Binding an arginine-rich face of holo-[acyl-carrier-protein] synthase

The site on this Microbacterium enzyme mixes charge with grease. Flexible, positively charged arginines lie among hydrophobic side chains and a glutamate, so a binder has to cover nonpolar surface without stranding charged groups away from water or a partner. The structures and outcomes described here all come from computation, and none has been tested at the bench.

Target sequence: MIVGIGIDLVDIARFERSLARTPRLLDRLFTPGERPLAPRSLAARYAAKEALIKALGGSDGVHWTEIDVTPEPSGRPRFTLSGSTAAVVAGRGITALHLSMSHDAGLATAYVVAESVGDSVSGATEASDKPAEVGGSGPDALTNARISDRADDGSGV

Starting binder, a 75-residue miniprotein: SREKEILEAMMYKMRQNSPSVAFFDMEDIIDELGFSDEVFDKALEIFQKYKPFRSEEEYKAFVDELEELFEEALQ

Here is the predicted structure of the unmutated complex.
């Protein structure tokens, strides 16, 4: 079921000016792997991270440098989460994040859908005398095998 | 002071703008007044505290807290 959606729009020219005059933005907002990207691609990733926060409905425990936006082999963008950000998303029962990015009319845009899949685990047979409970899903429930669509991030120009 | 007048004018404009550009309005002020990396980091913490600005009241609270930080930084 869909548990959240988010959309964001970024003025590419304004974002580029901010990066040029405030270099510390790279270290605060982007992962090491993202930092070498062209400013236009960084604007799209900023939009993606904002859209993710909107889909989550809040930013508690969410850190920008724990959100990595990378292409799949197909070229589609996807999120890879780490640290407390991964824990927050997993703790909300989110099993998939879907990401689409595009450029048009001087704007970068991103759209995020957060999905929770499956029934609640019912047979939680708590040990009647030991709290040896369920090792739930894997530690990074959102390594995000479900892949965003192939909306271009502007790299194909 | 001249810097205090600049801050007041820029904060007034920020209050009138859309929350959707709040990050860029905040960065404009920090750049214009030459605030330190430490002040920038504190401003970013305030920004994250209030995202995604679910109401007009949340946005006003964000701008108020941000202005307090910047006023303190000018002392």
């Amino acid at each position: 079921m869909i548990v959240g959606i988010g959309i964001d729009l970024v003025d590419i020219a304004r974002f580029e000016r901010s990066l040029a005059r405030t270099p510390r933005l790279l270290d605060r907002l982007f992962t090491p792997g993202e930092r070498p990207l062209a400013p236009r691609s960084l604007a799209a990733r900023y939009a993606a991270k904002e859209a993710l926060i909107k889909a989550l409905g809040g930013s508690d425990g969410v850190h920008w440098t724990e959100i990595d936006v990378t292409p799949e082999p197909s070229g589609r963008p996807r999120f890879t989460l780490s640290g407390s950000t991964a824990a927050v998303v997993a703790g909300r029962g989110i099993t998939a994040l879907h990401l689409s990015m595009s450029h048009d009319a001087g704007l970068a845009t991103a759209y995020v859908v957060a999905e929770s899949v499956g029934d609640s685990v019912s047979g939680a047979t708590e040990a009647s005398d030991k709290p040896a409970e369920v090792g739930g899903s894997g530690p990074d429930a959102l390594t995000n095998a479900r892949i965003s669509d192939r909306a271009d991030d502007g790299s194909g120009v | 002071s001249r810097e205090k007048e600049i801050l007041e004018a820029m904060m007034y404009k920020m209050r009138q703008n859309s929350p959707s550009v709040a990050f860029f309005d905040m960065e404009d002020i920090i750049d214009e007044l030459g605030f330190s990396d430490e002040v920038f980091d504190k401003a970013l913490e305030i920004f994250q505290k209030y995202k995604p600005f679910r109401s007009e009241e949340e946005y006003k609270a964000f701008v108020d807290e941000l202005e307090e930080l910047f006023e303190e930084a000018l002392q």

The binder meets the target mainly through its second and third helices and the loop that follows. Each design is made from, and compared with, the template, meaning the best binder up to that point.

The first design combines Phe47Tyr and Lys51His. Binder Phe47, on the third helix, only grazes target Tyr46 and Glu50, while Lys51, in the following loop, forms a salt bridge with Glu50. The pair is predicted to improve binding. Both new side chains hydrogen-bond to Glu50 and His51 also rests against Glu50 and Ile53, although binder Gln48 loses contact with target Trp64. Rings that supply both a hydrogen bond and packing surface may suit this spot, but their contributions cannot be separated. Both substitutions enter the template.

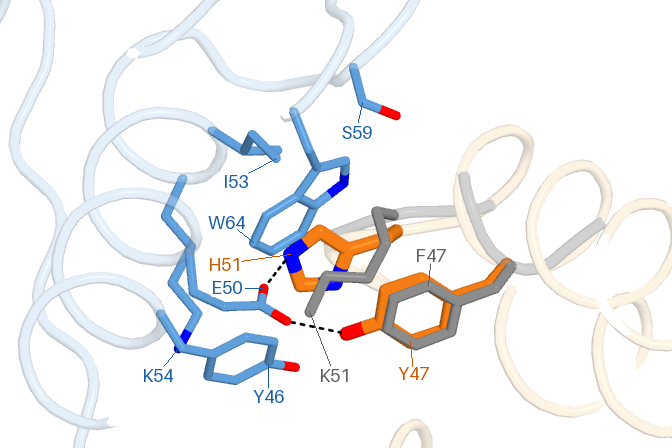
Phe47Tyr and Lys51His near target Tyr46, Glu50 and Ile53, with old side chains in gray, new ones in orange and target residues in blue. Dashes in these pictures mark polar contacts in a single prediction; a bond that most other predictions lack is treated as absent in the text.

Tyr47Ala replaces the binder tyrosine that now hydrogen-bonds to target Glu50. Predicted affinity is far lower, and no reliable bound arrangement emerges. Alanine has neither the ring nor the hydroxyl, so the loss could reflect missing bulk, the missing hydrogen bond or both. Tyr47 stays.

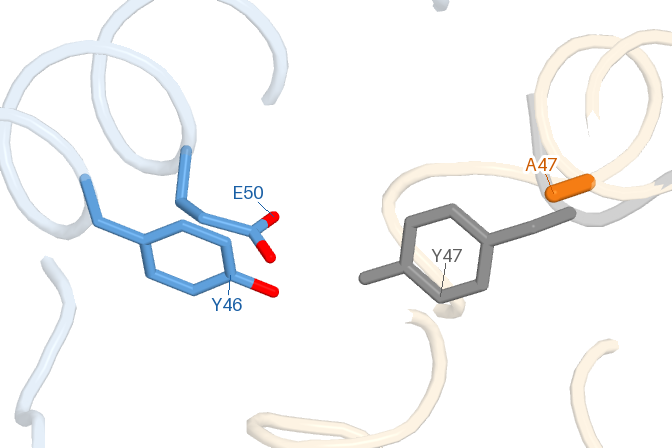
Tyr47Ala beside target Tyr46 and Glu50.

Phe24Glu and Asp31Thr both alter the second helix. Binder Phe24 lies against target Val10, Arg14, Phe15 and Tyr46, and Asp31 forms a salt bridge with Arg21. The modelled interaction gets much weaker, leaving the binder's position uncertain. Putting a carboxylate in a largely hydrophobic patch is a likely cost, though the threonine also gives up a charge pair. Neither is kept.

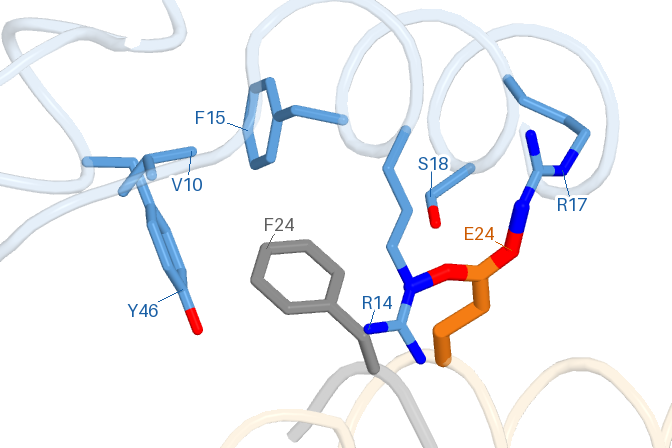
Phe24Glu among target Val10, Arg14, Phe15 and Tyr46.

The next design carries Glu27Arg and Ser36Trp. Binder Glu27, on the second helix, hydrogen-bonds to target Ser18 and Thr22 and pairs with Arg21; Ser36 sits in a loop with no lasting target contact. Together they are predicted to impair binding severely, and no dependable complex forms. An arginine facing Arg21 would turn attraction into repulsion, but the bulky tryptophan may contribute too. The template is unchanged.

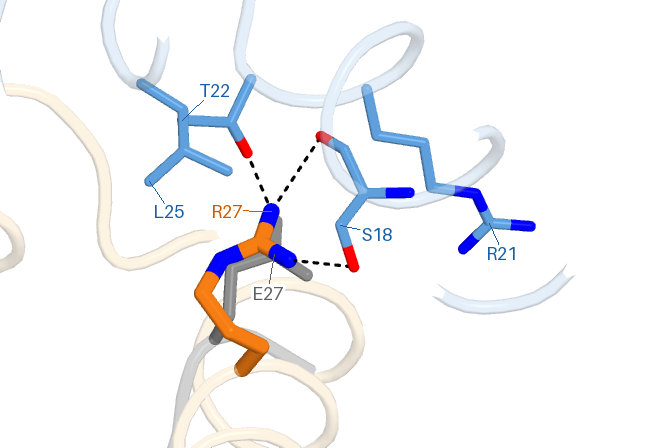
Glu27Arg near target Ser18, Arg21 and Thr22.

Val21Ile changes a binder loop residue that just brushes target Arg14, and Asp28Asn changes a second-helix residue with salt bridges to Arg14 and Arg21. Predicted affinity is about the same. Ile21 still only brushes Arg14, Asn28 hardly reaches Arg21, and binder Asp25 loses its own bridge to Arg14, while Gln48 gains a hydrogen bond to the backbone of target Val62. These salt bridges may be worth little on balance, or the new bond may offset them. The substitutions are not carried forward.

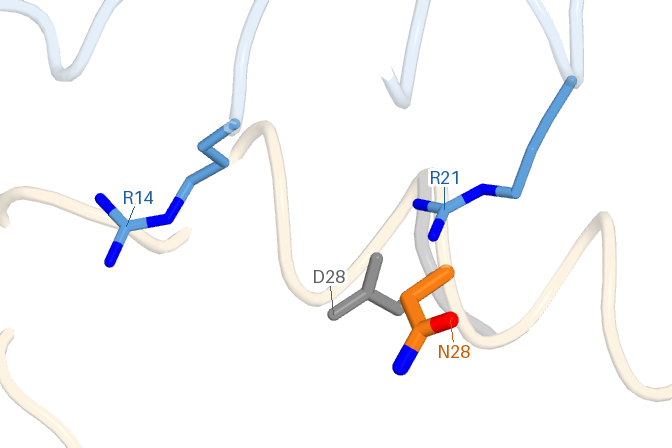
Asp28Asn beside target Arg14 and Arg21.

Phe24Tyr adds a hydroxyl to the binder ring lying against target Val10 and Phe15, and Asp41Asn neutralizes the third-helix partner of target Arg28. The modelled interaction is far weaker, with no trustworthy placement of the binder. The patch may have no room or partner for a hydroxyl, or the Arg28 salt bridge may be important; this design cannot distinguish the two. Both are dropped.

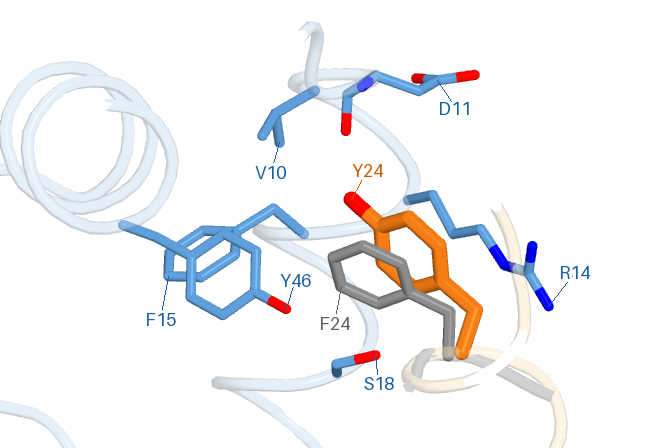
Phe24Tyr overlaid on the template's pose, near target Val10, Arg14, Phe15 and Tyr46.

Tyr47Glu puts an acid in place of the binder's hydrogen-bond donor to target Glu50. Predicted affinity falls steeply, and the binder finds no convincing position. Two neighboring carboxylates would be expected to repel. Since alanine fares badly as well, losing the tyrosine itself may be enough, and the template retains it.

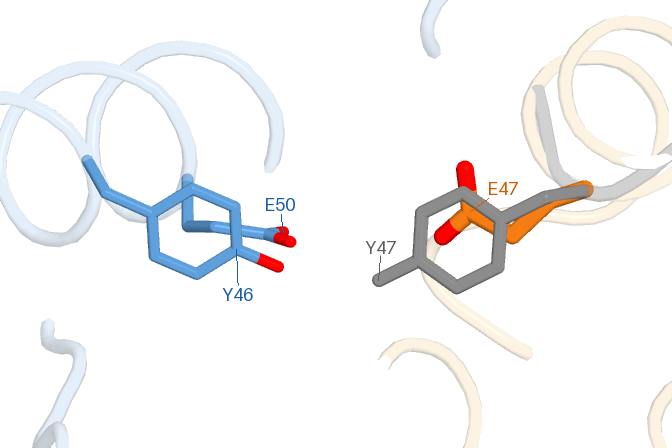
Tyr47Glu overlaid on the template's pose, beside target Tyr46 and Glu50.

Phe24Asn comes with Ile30His, also on the second helix. Binder Phe24 covers the patch around target Phe15, whereas Ile30 has no persistent contact with the target. This combination is predicted to impair binding greatly, and the complex is poorly defined. Every replacement at position 24 is more polar than phenylalanine, which suggests a need for a nonpolar group, though each comes with a second substitution. Here His30 could also disturb the binder's own fold. Neither is adopted.

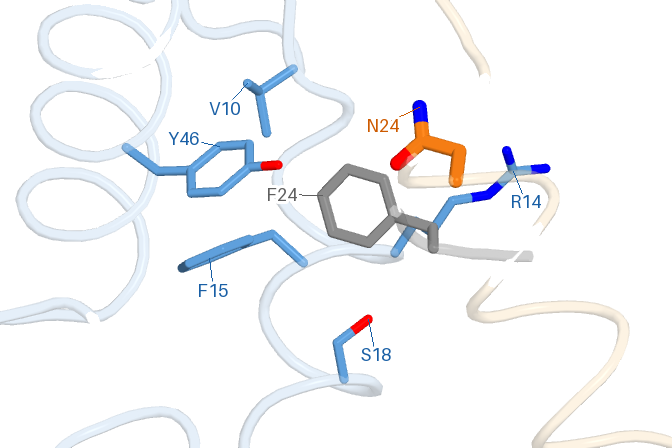
Phe24Asn among target Val10, Arg14, Phe15 and Tyr46.

Phe40Lys changes a third-helix binder residue that rests on target Arg24 and Leu25. With this substitution alone, the modelled interaction gets much weaker and no clear binding mode remains. Lysine probably fits poorly because it brings a positive charge close to Arg24 and Arg28 while covering Leu25 less well. The template keeps Phe40.

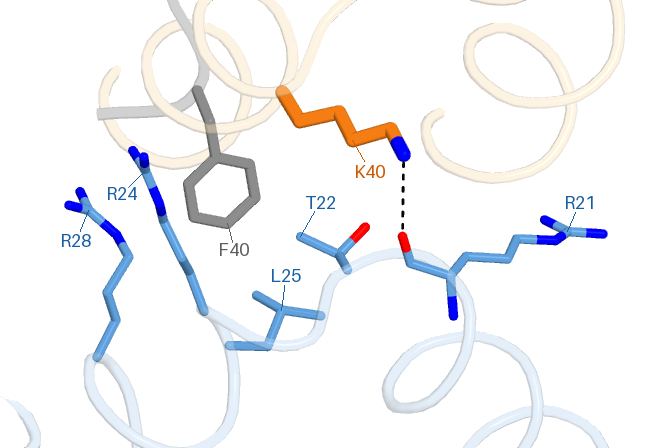
Phe40Lys near target Arg24, Leu25 and Arg28.

Asp25Glu lengthens a second-helix acid that forms a salt bridge with target Arg14. Predicted affinity is lower. Glu25 makes only glancing contact with Arg14, and binder Leu44 no longer lies against target Arg28. The charge is the same, so the extra methylene probably misplaces the carboxylate. Because the earlier Val21Ile and Asp28Asn design loses this bridge at no evident cost, the bridge alone may not explain the result. Asp25 is retained.

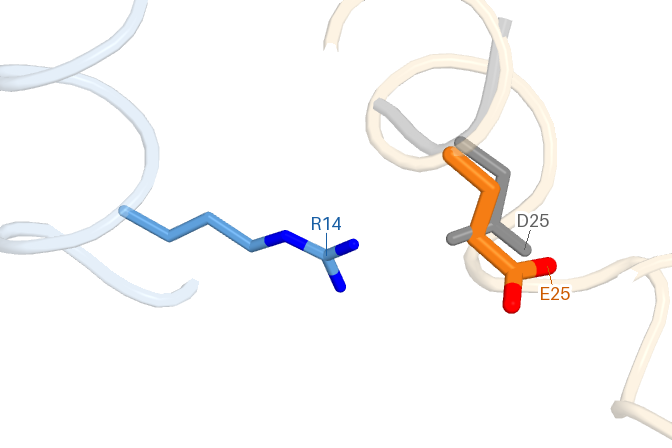
Asp25Glu beside target Arg14.

Glu27Arg appears again, now with Ile30Met. Binder Glu27 engages target Ser18, Arg21 and Thr22, while Ile30 makes no steady contact. The pair is predicted to impair binding heavily, and the binder cannot be placed with confidence. The same result with two different companions points toward the charge reversal, although Arg27 is never tested alone. Both substitutions are set aside.

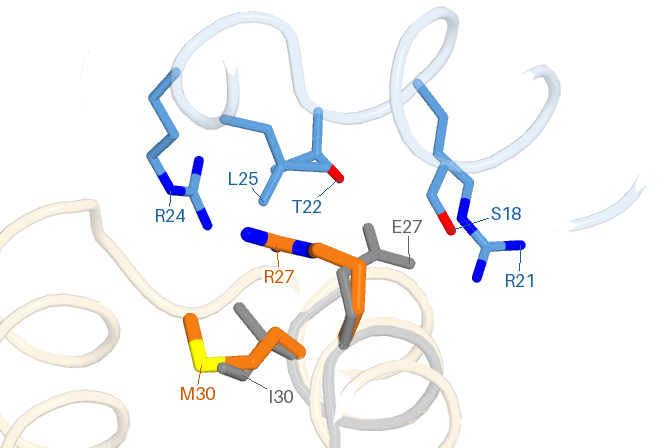
Glu27Arg and Ile30Met overlaid on the template's pose, near target Ser18, Arg21 and Thr22.

Ser36Trp is next paired with Gln48Val. Binder Ser36 has no regular partner on the target, and Gln48, on the third helix, hydrogen-bonds through its backbone to target Ser59. Predicted affinity is much lower, with no credible bound structure. The contacts do not readily explain this, since valine has the same backbone groups. Its branched side chain may destabilize the helix, or Trp36, present in another poorly ranked design, may disrupt its loop. The template stands.

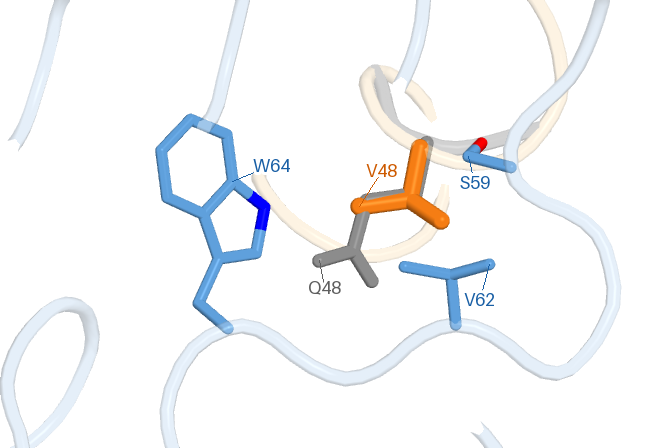
Gln48Val overlaid on the template's pose, near target Ser59, Val62 and Trp64.

Glu27Asp shortens the binder acid that meets target Ser18, Arg21 and Thr22, and Asp37Val replaces a third-helix acid that lies against Arg24 and pairs with its charge. The modelled interaction gets weaker. Asp27 keeps the hydrogen bonds and salt bridge but stops packing against Ser18, while Val37 touches Arg24 without a salt bridge. Either loss could be responsible, and neither substitution is kept.

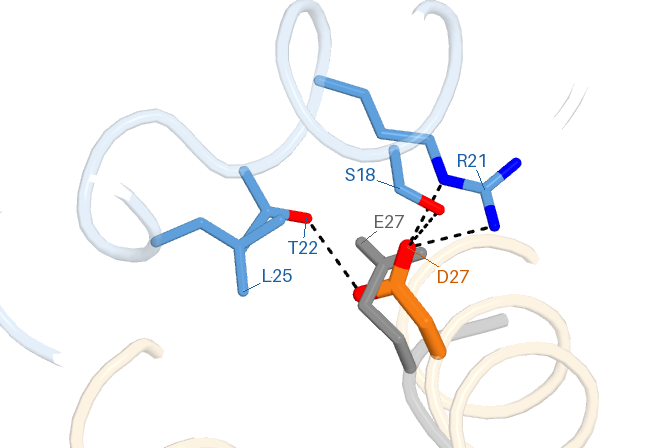
Glu27Asp near target Ser18, Arg21 and Thr22.

Asp37Gln and Arg54Gln remove a charge from each of two separate places. Binder Asp37 pairs with target Arg24, and Arg54, in the loop after the third helix, rests on Gly57. They are predicted to impair binding sharply, leaving no well-defined complex. Both neutral replacements of Asp37 occur in lower-ranked designs, consistent with a useful salt bridge, but the larger drop here may involve Gln54. Both original residues stay.

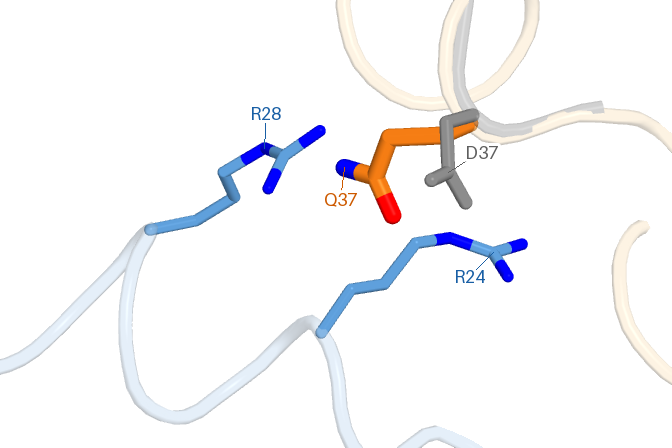
Asp37Gln overlaid on the template's pose, near target Arg24 and Arg28.

Phe40Leu and Gln48Lys both lie on the third helix. Binder Phe40 contacts target Arg24 and Leu25, and the Gln48 backbone bonds to Ser59. Predicted affinity is higher. Leu40 keeps the phenylalanine's contacts and also reaches Arg28, while Lys48 keeps the backbone bond, hydrogen-bonds to His63 and lies against Trp64. Binder Leu44 and Tyr47 also settle onto Trp64, though Pro52 leaves target Lys54 and Gly57. Leucine, unlike lysine, keeps position 40 nonpolar, and the helix seems to seat more fully against Trp64. Neither substitution can be credited alone, and both join the template.

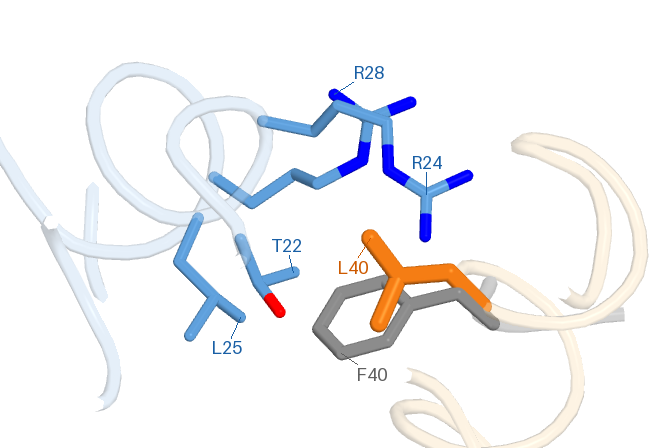
Phe40Leu near target Arg24, Leu25 and Arg28.

Asp31Trp exchanges a second-helix acid, which both touches target Arg21 and forms a salt bridge with it, for a large aromatic residue. The modelled interaction gets stronger. Trp31 lies against Arg21 without the salt bridge, and binder Pro52 regains contact with target Lys54. An indole offers arginine a broad surface and possibly a cation–π interaction, which may be worth more than another acid when Glu27 and Asp28 already pair with Arg21. Trp31 is carried forward.

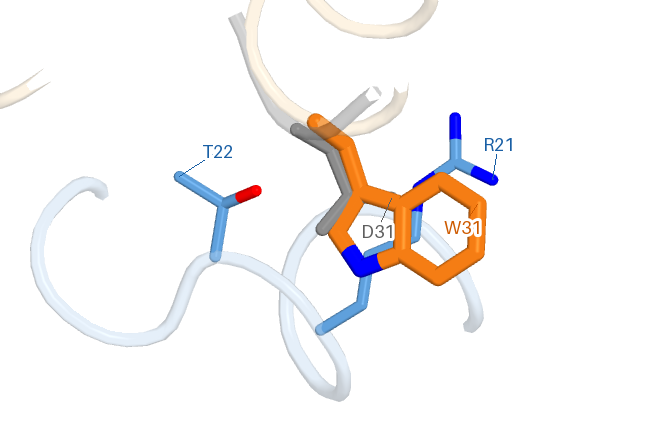
Asp31Trp beside target Arg21 and Thr22.

This last template is the best design overall. It carries Asp31Trp, Phe40Leu, Phe47Tyr, Gln48Lys and Lys51His, its interface is modelled with confidence, and its predicted affinity is far higher than that of the starting binder.

Final binder sequence: SREKEILEAMMYKMRQNSPSVAFFDMEDIIWELGFSDEVLDKALEIYKKYHPFRSEEEYKAFVDELEELFEEALQ

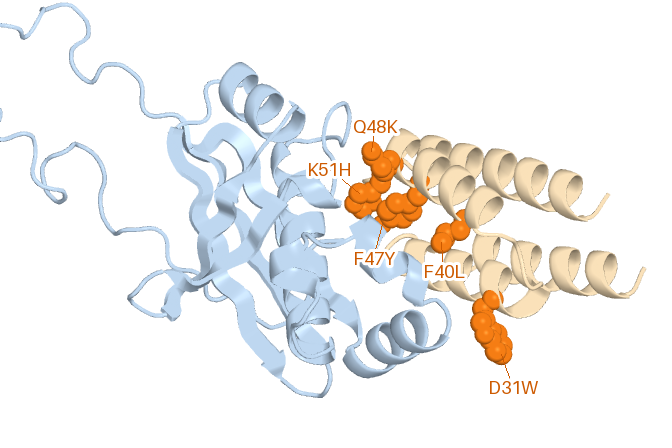
The whole final complex, with the target in pale blue, the binder in pale orange and side chains that differ from the start as orange spheres.

The predictions favor a binder with nonpolar anchors bordered by well-placed acids. Binder Phe24 covers target Val10, Phe15 and Tyr46, and Leu40 covers Leu25 and the flanking arginines. Phe23, never varied, rests on Leu25, Leu29 and Tyr46. Around these, the favored pattern has Asp25 facing target Arg14, Glu27 meeting Ser18, Arg21 and Thr22, Asp37 facing Arg24 and Asp41 facing Arg28, though only Asp25 is tested alone. Not every arginine contact needs an acid: Asp28 appears more dispensable, and tryptophan is preferred to aspartate at position 31.

At the other end of the site, the predictions favor hydrogen-bonding rings, binder Tyr47 and His51, against target Glu50, with Leu44, Tyr47 and Lys48 gathered on Trp64. They argue against positive charge at binder positions 27 and 40, polar replacements for Phe24, a longer acid at 25, and a small or acidic residue at 47.